Researcher: A glutamine projects from an alanine-rich helix, beside an exposed strand, on an HMA domain-containing protein from the Telluria group. That protein is our target, and the binder is a nanobody.

The target sequence is MQTTVLNIVGMSDAEKAQAVAATLQAMAGVSAINITTTRGQAEIKYDGAVVSPQILADQLSRAGYPAQPEGASSGSCCGGCCGG

The starting nanobody is QVQLVESGGGSAQPGGSLRLSCAVSGSISGNFIRGWFRQAPGKQRELVARIYSSGGRTNYADSVKGRFTISRDNGWNTVYLQSNSLKPEDSAVYYCNVMEYDDETQTLQIYWGQGTQVTVSS

Co-folded model of the target and the binder:
């Protein structure tokens, strides 16, 4: 089992938290979900052979809950140079 | 502490029926959703049915719609899945769960049962 944390935009009440959790638990590979609405975060234990943090975030975004795995870095413009 | 105990699984013939039960031990507070999921060998776990504590809404997978019915007792101590017109492809381990929102801590907790085997012989 692996664990990831997703940051979920706009998840600040019980109704949204329940909808997010319902979306995630319908997905294969999800073992446990712990959602904290004060931080807008979902901690998910999952089987990495079946699902990935990006797949989880994509599914939530499609359901209307923009989500991003915590610790995902935005690329630097100059990490490989922008060409000129 | 919340514990879930599934029962009612077993063997059935095609076209038969089984009623699964999921009893909760412990306290559930606030808003919650009870649900049933299943996982066949070599396949991913899939949603079967959900029932919401608020408003009494239900939701079913397309593969079971019209054949399976989720219900509950008045106190939400037990949730049932009435499984009719069973097919060999319905054979799986059936899991119940609870999603509970604790308004005081503003956290949502998910609890799963251990699963009960359903086998539909061909």
């Amino acid at each position: 089992m692996q664990t990831t944390v997703l940051n979920i935009v706009g998840m600040s009440d019980a109704e949204k938290a329940q909808a997010v959790a319902a979306t995630l638990q319908a997905m294969a590979g999800v073992s446990a979900i712990n959602i904290t609405t004060t931080r807008g975060q979902a901690e998910i234990k999952y089987d990495g052979a079946v699902v990935s943090p990006q797949i989880l975030a994509d599914q939530l975004s499609r359901a209307g809950y923009p989500a991003q795995p915590e610790g995902a870095s935005s690329g630097s413009c100059c990490g490989g140079c922008c060409g000129g | 502490q919340v514990q879930l105990v599934e029962s009612g699984g077993g063997s059935a013939q095609p076209g038969g029926s089984l009623r699964l039960s999921c009893a909760v031990s412990g306290s559930i507070s606030g808003n919650f959703i009870r649900g049933w999921f299943r996982q066949a060998p070599g396949k991913q776990r899939e949603l079967v049915a959900r029932i919401y504590s608020s408003g009494g809404r239900t939701n079913y997978a397309d593969s079971v719609k019209g054949r399976f019915t989720i219900s509950r007792d008045n106190g939400w101590n037990t949730v049932y899945l009435q499984s009719n017109s069973l097919k060999p492809e319905d054979s799986a381990v059936y899991y119940c769960n609870v999603m509970e929102y604790d308004d005081e801590t503003q956290t949502l907790q998910i609890y799963w049962g251990q699963g009960t085997q359903v086998t539909v012989s061909s």

Numbering is sequential along each chain, with no antibody scheme. How do the two meet?

Modeller: That glutamine is the target's Q25, and the binder's F37, N97, M99 and W112 gather around it. CDR3 lies across the helix and pairs backbones with target I35 and T37. These structures and their effects on binding may be believable, but all are computed, not measured.

Researcher: The first round changes the binder's R to K at position 50, in CDR2. What happens?

Modeller: Predicted binding is unchanged, so R50 stays. Arginine rests on target A22 and hydrogen-bonds to its backbone, while lysine finds no lasting partner. Other contacts come and go, and a new backbone bond from binder I110 to target I33 may compensate.

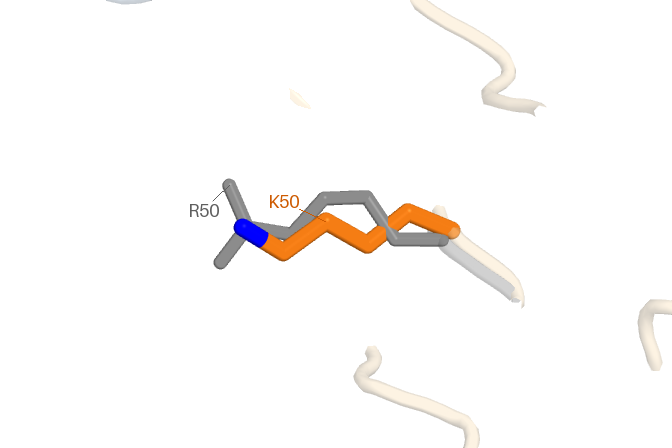
R to K at position 50, with the old binder overlaid on the new pose, the old side chain gray and the new orange; target residues, blue elsewhere, are too distant to draw. Each close-up shows one of several predicted models, with close polar atoms joined by dashes; the text follows the consensus of the predictions, so the two can differ.

Researcher: What about N to R at position 31, in CDR1?

Modeller: It is predicted to improve binding and becomes the baseline. N31 makes a backbone hydrogen bond to target Q18, whereas R31 only grazes A14 and Q18. Such light contact does not explain the gain.

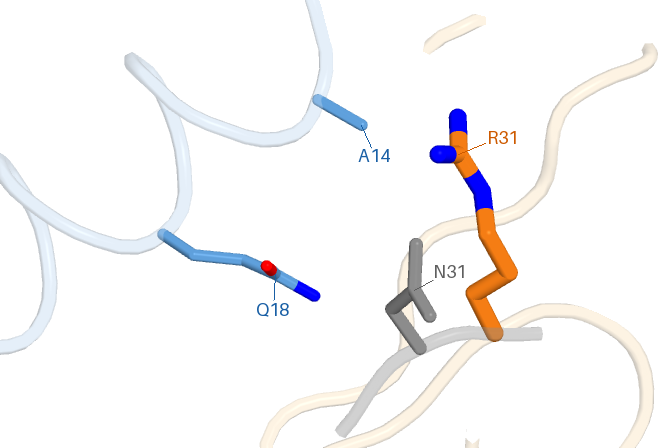
N to R at position 31, with target A14 and Q18.

Researcher: And Y to P at position 101, in CDR3?

Modeller: The calculation strongly disfavors it, and the baseline stands. Y101 covers target A14, A17 and T37 and hydrogen-bonds to T37. With proline, no reliable pose emerges. Removing the aromatic ring and constraining the loop's backbone could both be responsible.

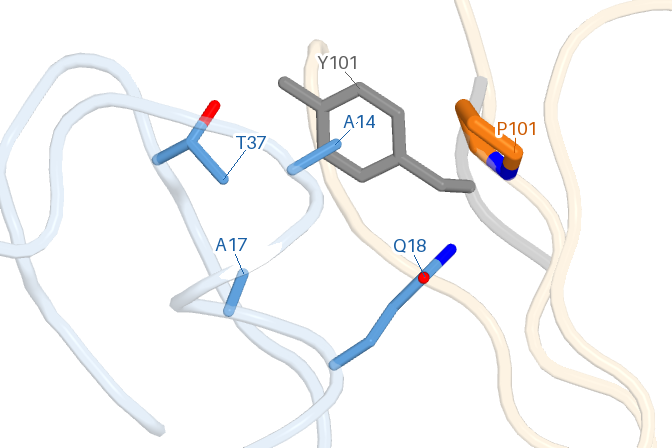
Y to P at position 101, with target A14, A17, Q18 and T37.

Researcher: Take I to L at position 33, Q to I at position 106 and L to V at position 108 together.

Modeller: Predicted binding is greatly reduced, so none is kept. In the baseline, binder I33 touches target Q18, binder Q106 pairs with target T37, and binder L108 lies on target A17, Q18 and A21 while pairing with I35. The variant cannot be placed with confidence, and no single change can be blamed.

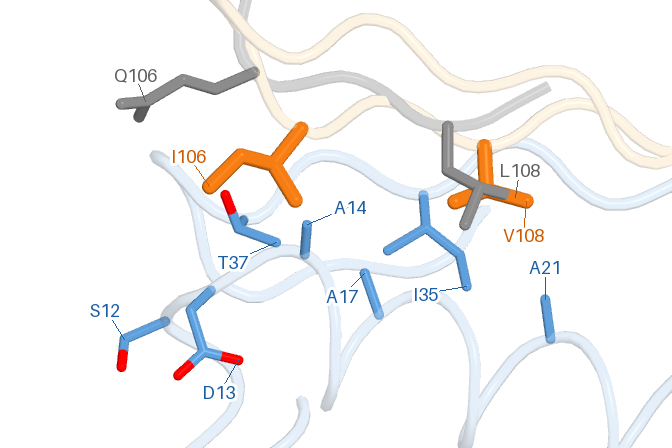
L to V at position 108 and Q to I at position 106, with target residues including A17, A21, I35 and T37.

Researcher: How about R to H at position 31, M to A at position 99 and I to P at position 110?

Modeller: Predicted binding is about the same, and the baseline holds. H31 has no steady contact, A99 keeps only target Q18 of methionine's helix partners, and P110 touches target A21 and I33 instead of Q25 and I33. The pose shifts, bringing the binder's framework F37 and R45 against target A22, which may offset the losses.

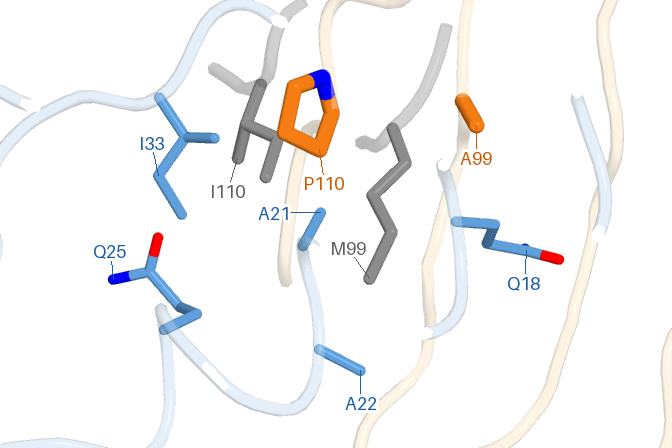
M to A at position 99 and I to P at position 110, with target Q18, A21, A22, Q25 and I33.

Researcher: What does I to M at position 110, late in CDR3, do?

Modeller: It gives an expected stronger binder, which becomes the baseline. Methionine keeps isoleucine's contacts with target Q25 and I33, reaches A32, and gains a backbone bond with I33. Binder R50 now hydrogen-bonds to target Q25, and binder W112 to the backbone of target S31. A longer, flexible side chain plausibly lets the loop settle against the strand.

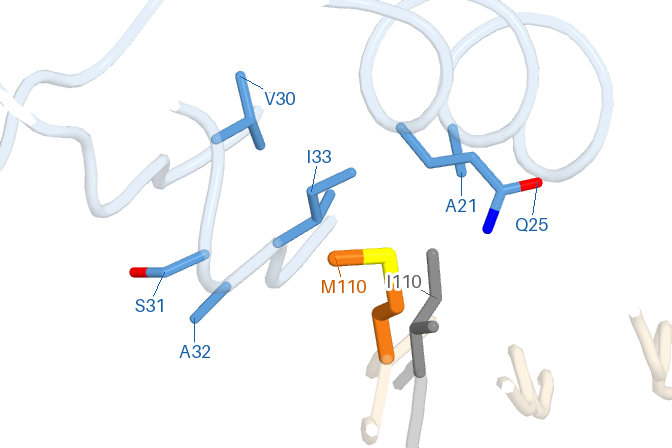
I to M at position 110, with target residues including Q25, S31, A32 and I33.

Researcher: Next is L to T at position 108.

Modeller: Predicted binding is reduced, so leucine stays. Threonine keeps the pairing with target I35 but gives up A17, Q18 and A21, and binder Y101 loses target T37. The shorter, more polar side chain seems unable to bridge strand and helix.

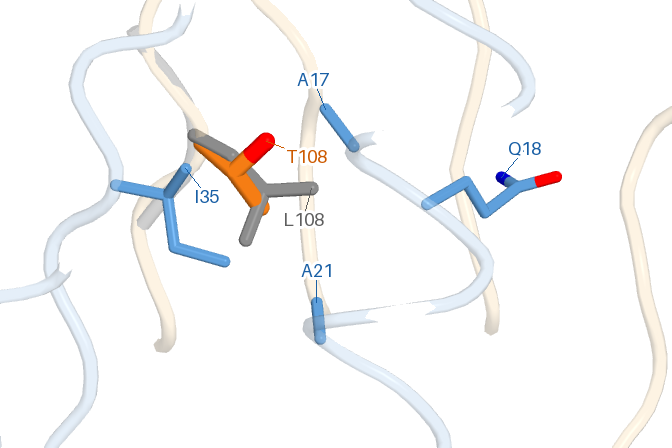
L to T at position 108, with target A17, Q18, A21 and I35.

Researcher: And Y to W at position 52, in CDR2?

Modeller: The calculation favors it, and W52 joins the baseline. Tyrosine has no consistent contact, while the larger ring just brushes target A22, which binder M99 stops touching. The contacts offer little explanation for the gain.

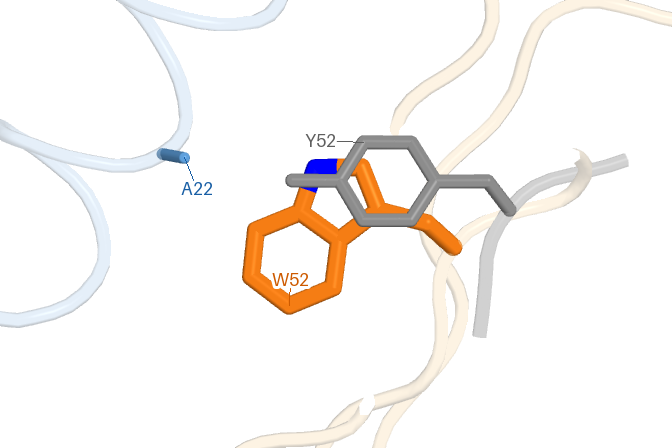
Y to W at position 52, with target A22.

Researcher: What about M to L at position 99, in CDR3?

Modeller: Predicted binding is essentially unchanged, so the baseline keeps methionine. Both side chains sit on target A21 and Q25, suggesting that either nonpolar shape serves. Binder Y101 loses its hydrogen bond to target T37 at no evident cost.

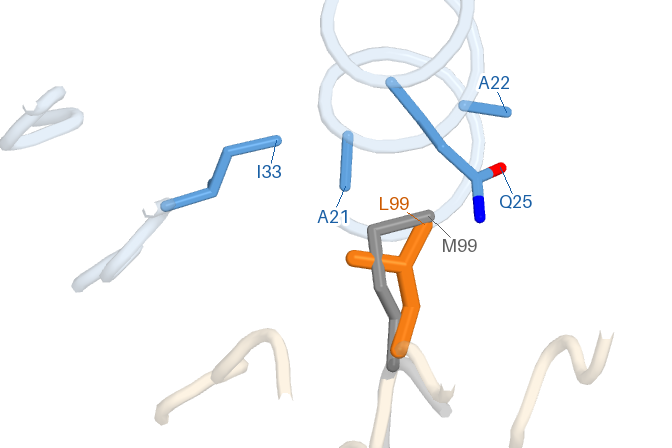
M to L at position 99, with target A21, A22, Q25 and I33.

Researcher: Consider Q to E at position 106.

Modeller: The calculation has no clear preference, and Q106 remains. Glutamate preserves the bonds to target T37 and the contact with T38, although binder Y101 packs less against T37. Those bonds use the binder's backbone, which probably explains why the charge is tolerated.

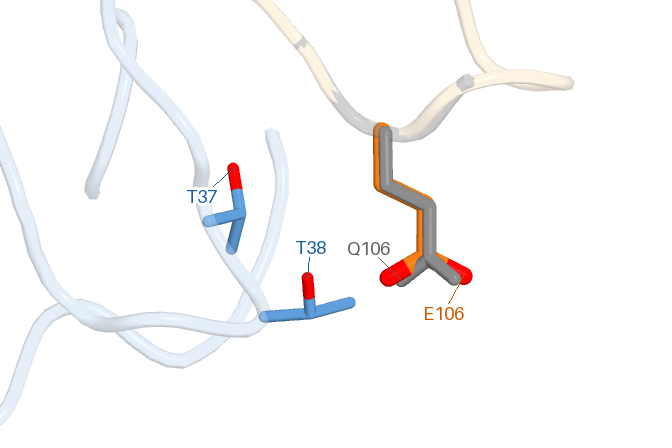
Q to E at position 106, with target T37 and T38.

Researcher: And M to S at position 110?

Modeller: This is predicted to impair binding severely, and is dropped. Serine keeps the backbone pairing with target I33 and adds a hydrogen bond there, but loses methionine's packing on Q25, A32 and I33. Binder R50 also lets go of target Q25. An extra polar bond apparently cannot replace nonpolar coverage.

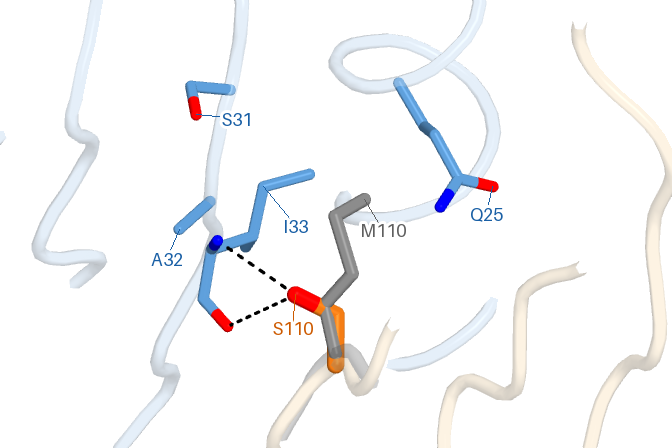
M to S at position 110, with target Q25, S31, A32 and I33.

Researcher: What follows from L to D at position 108?

Modeller: A much weaker binder is expected, so the baseline stands. The pose shifts, and aspartate pairs with target T37 instead of I35, abandoning leucine's helix contacts. A charged group is likely costly to bury among those alanines.

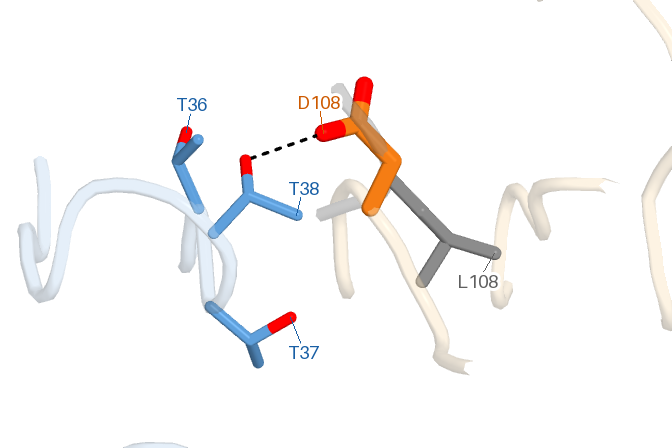
L to D at position 108, with the old binder overlaid on the new pose, near target T36, T37 and T38.

Researcher: Now combine S to D at position 53, Y to M at position 101 and L to N at position 108.

Modeller: The set is heavily disfavored by the calculation and is discarded. No trustworthy pose remains. Binder S53 has no steady contact to lose, but Y101 and L108 cover the target helix from A14 to A21. Replacing both may strip that cover, though the effects cannot be separated.

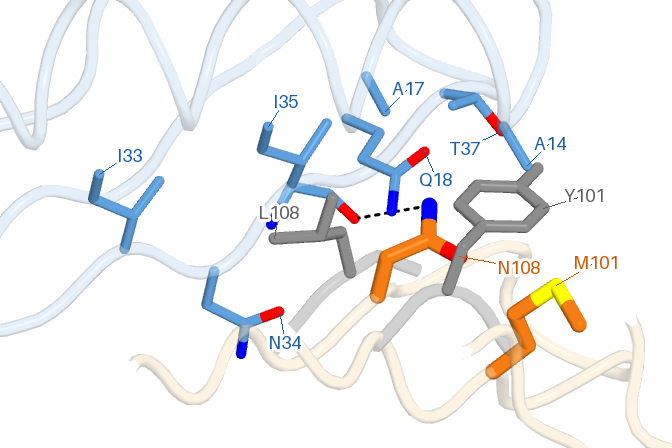
L to N at position 108 and Y to M at position 101, with target residues including A14, A17, I35 and T37.

Researcher: What about M to L at position 99, Y to W at position 101 and E to R at position 104?

Modeller: Predicted binding is improved, and all three enter the baseline. L99 keeps target A21 and Q25. W101 covers target A14, A17 and T37 without tyrosine's hydrogen bond, and position 104 has no steady contact before or after. Binder Q109 also gains target N34. Leucine alone makes no predicted difference, so the larger ring or the reversed charge may help, but neither is isolated.

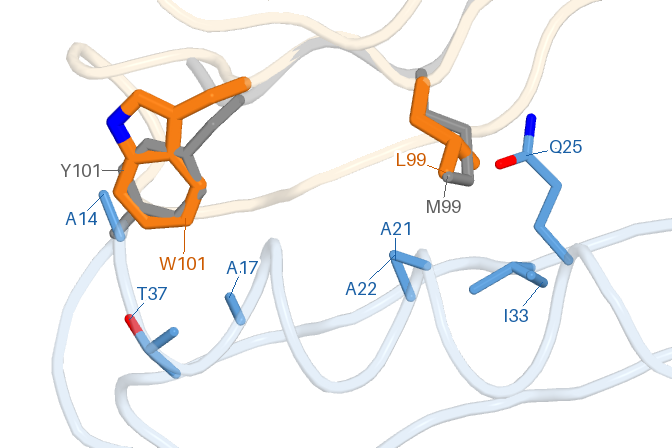
Y to W at position 101 and M to L at position 99, with target residues including A14, A17, A21, Q25 and T37.

Researcher: Take F to L at position 32, L to E at position 99 and L to A at position 108.

Modeller: Predicted binding is sharply reduced, and the baseline is retained. There is no dependable pose. Binder F32 only skims target Q18, whereas both leucines press on target A21. Adding a charge and removing bulk there is a plausible, unproven cause.

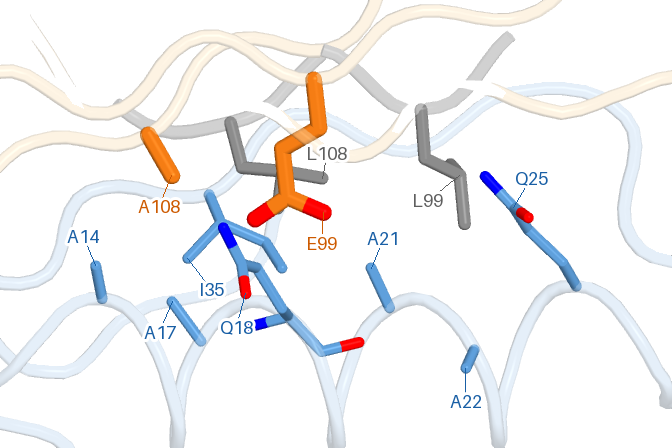
L to A at position 108 and L to E at position 99, with target residues including Q18, A21, Q25 and I35.

Researcher: How does R to F at position 31 fare?

Modeller: It is predicted to impair binding, so R31 stays. Both residues pack on target A14 and Q18, though binder L47 loses target A26. Arginine's charge might suit nearby target E15, but no salt bridge is seen.

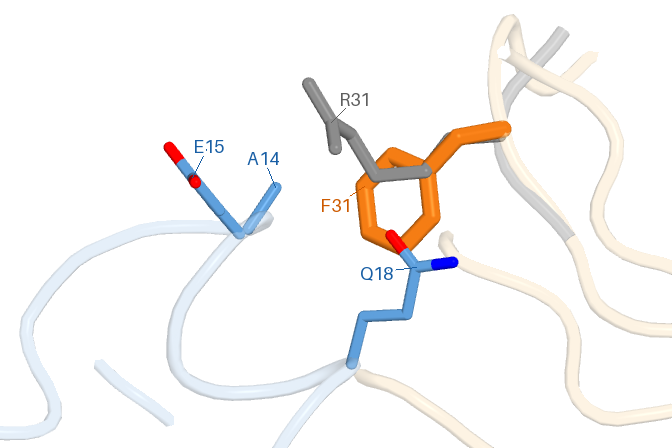
R to F at position 31, with target A14, E15 and Q18.

Researcher: And L to Y at position 108?

Modeller: The calculation disfavors it, and leucine is kept. Tyrosine still pairs with target I35, reaches A17 and hydrogen-bonds to Q18, but leaves A21. Binder W101 loses target A17, and binder R31 loses target Q18, so the ring may crowd its neighbors.

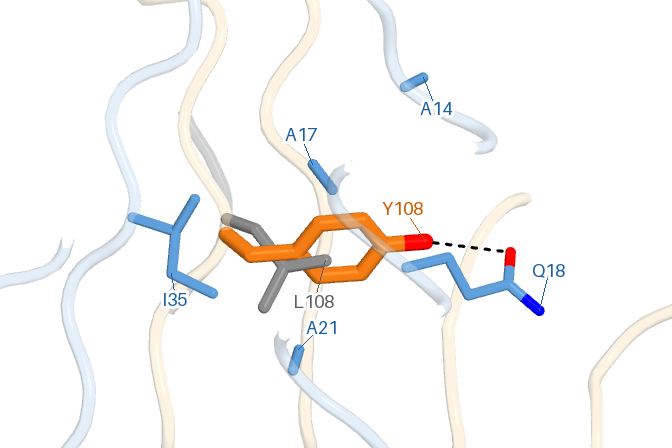
L to Y at position 108, with target A14, A17, Q18, A21 and I35.

Researcher: What about R to N at position 31, restoring the starting residue?

Modeller: That makes an expected weaker binder, so arginine remains. Asparagine only grazes target A14 and Q18, where arginine now packs, and binder L47 again loses target A26. Reach may matter, but phenylalanine shows that packing alone is insufficient.

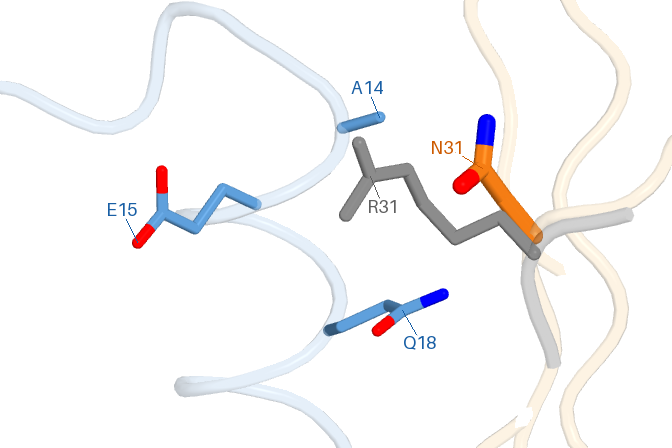
R to N at position 31, with target A14, E15 and Q18.

Researcher: Which design comes out best overall?

Modeller: The one carrying R31, W52, L99, W101, R104 and M110. Its modelled interface is confident, and its predicted binding is greatly improved over the start.

Its sequence is QVQLVESGGGSAQPGGSLRLSCAVSGSISGRFIRGWFRQAPGKQRELVARIWSSGGRTNYADSVKGRFTISRDNGWNTVYLQSNSLKPEDSAVYYCNVLEWDDRTQTLQMYWGQGTQVTVSS

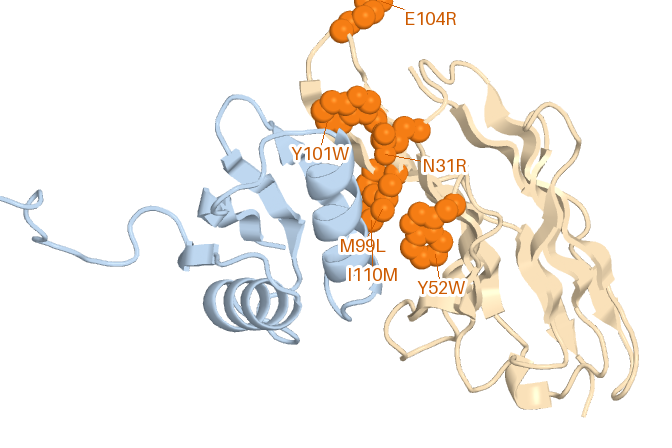
The whole final complex, with the target pale blue, the binder pale orange and side chains that differ from the start as orange spheres.

Researcher: So what does this target want from a binder?

Modeller: The predictions favor a CDR3 that pairs its backbone with target I33, I35 and T37 through positions 110, 108 and 106, while laying nonpolar side chains over the helix. That means leucine at 108, methionine at 110, an aromatic ring at 101, and leucine or methionine at 99. Position 106 accepts glutamine or glutamate. Binder R50 and N97 hydrogen-bond to target Q25, although lysine at 50 is tolerated in the starting design. At the rim, arginine at 31 and tryptophan at 52 are favored for less certain reasons.

The predictions argue against proline at 101, serine at 110, and polar, charged or oversized residues at 108. Here, an added hydrogen bond does not appear to make up for lost nonpolar fit.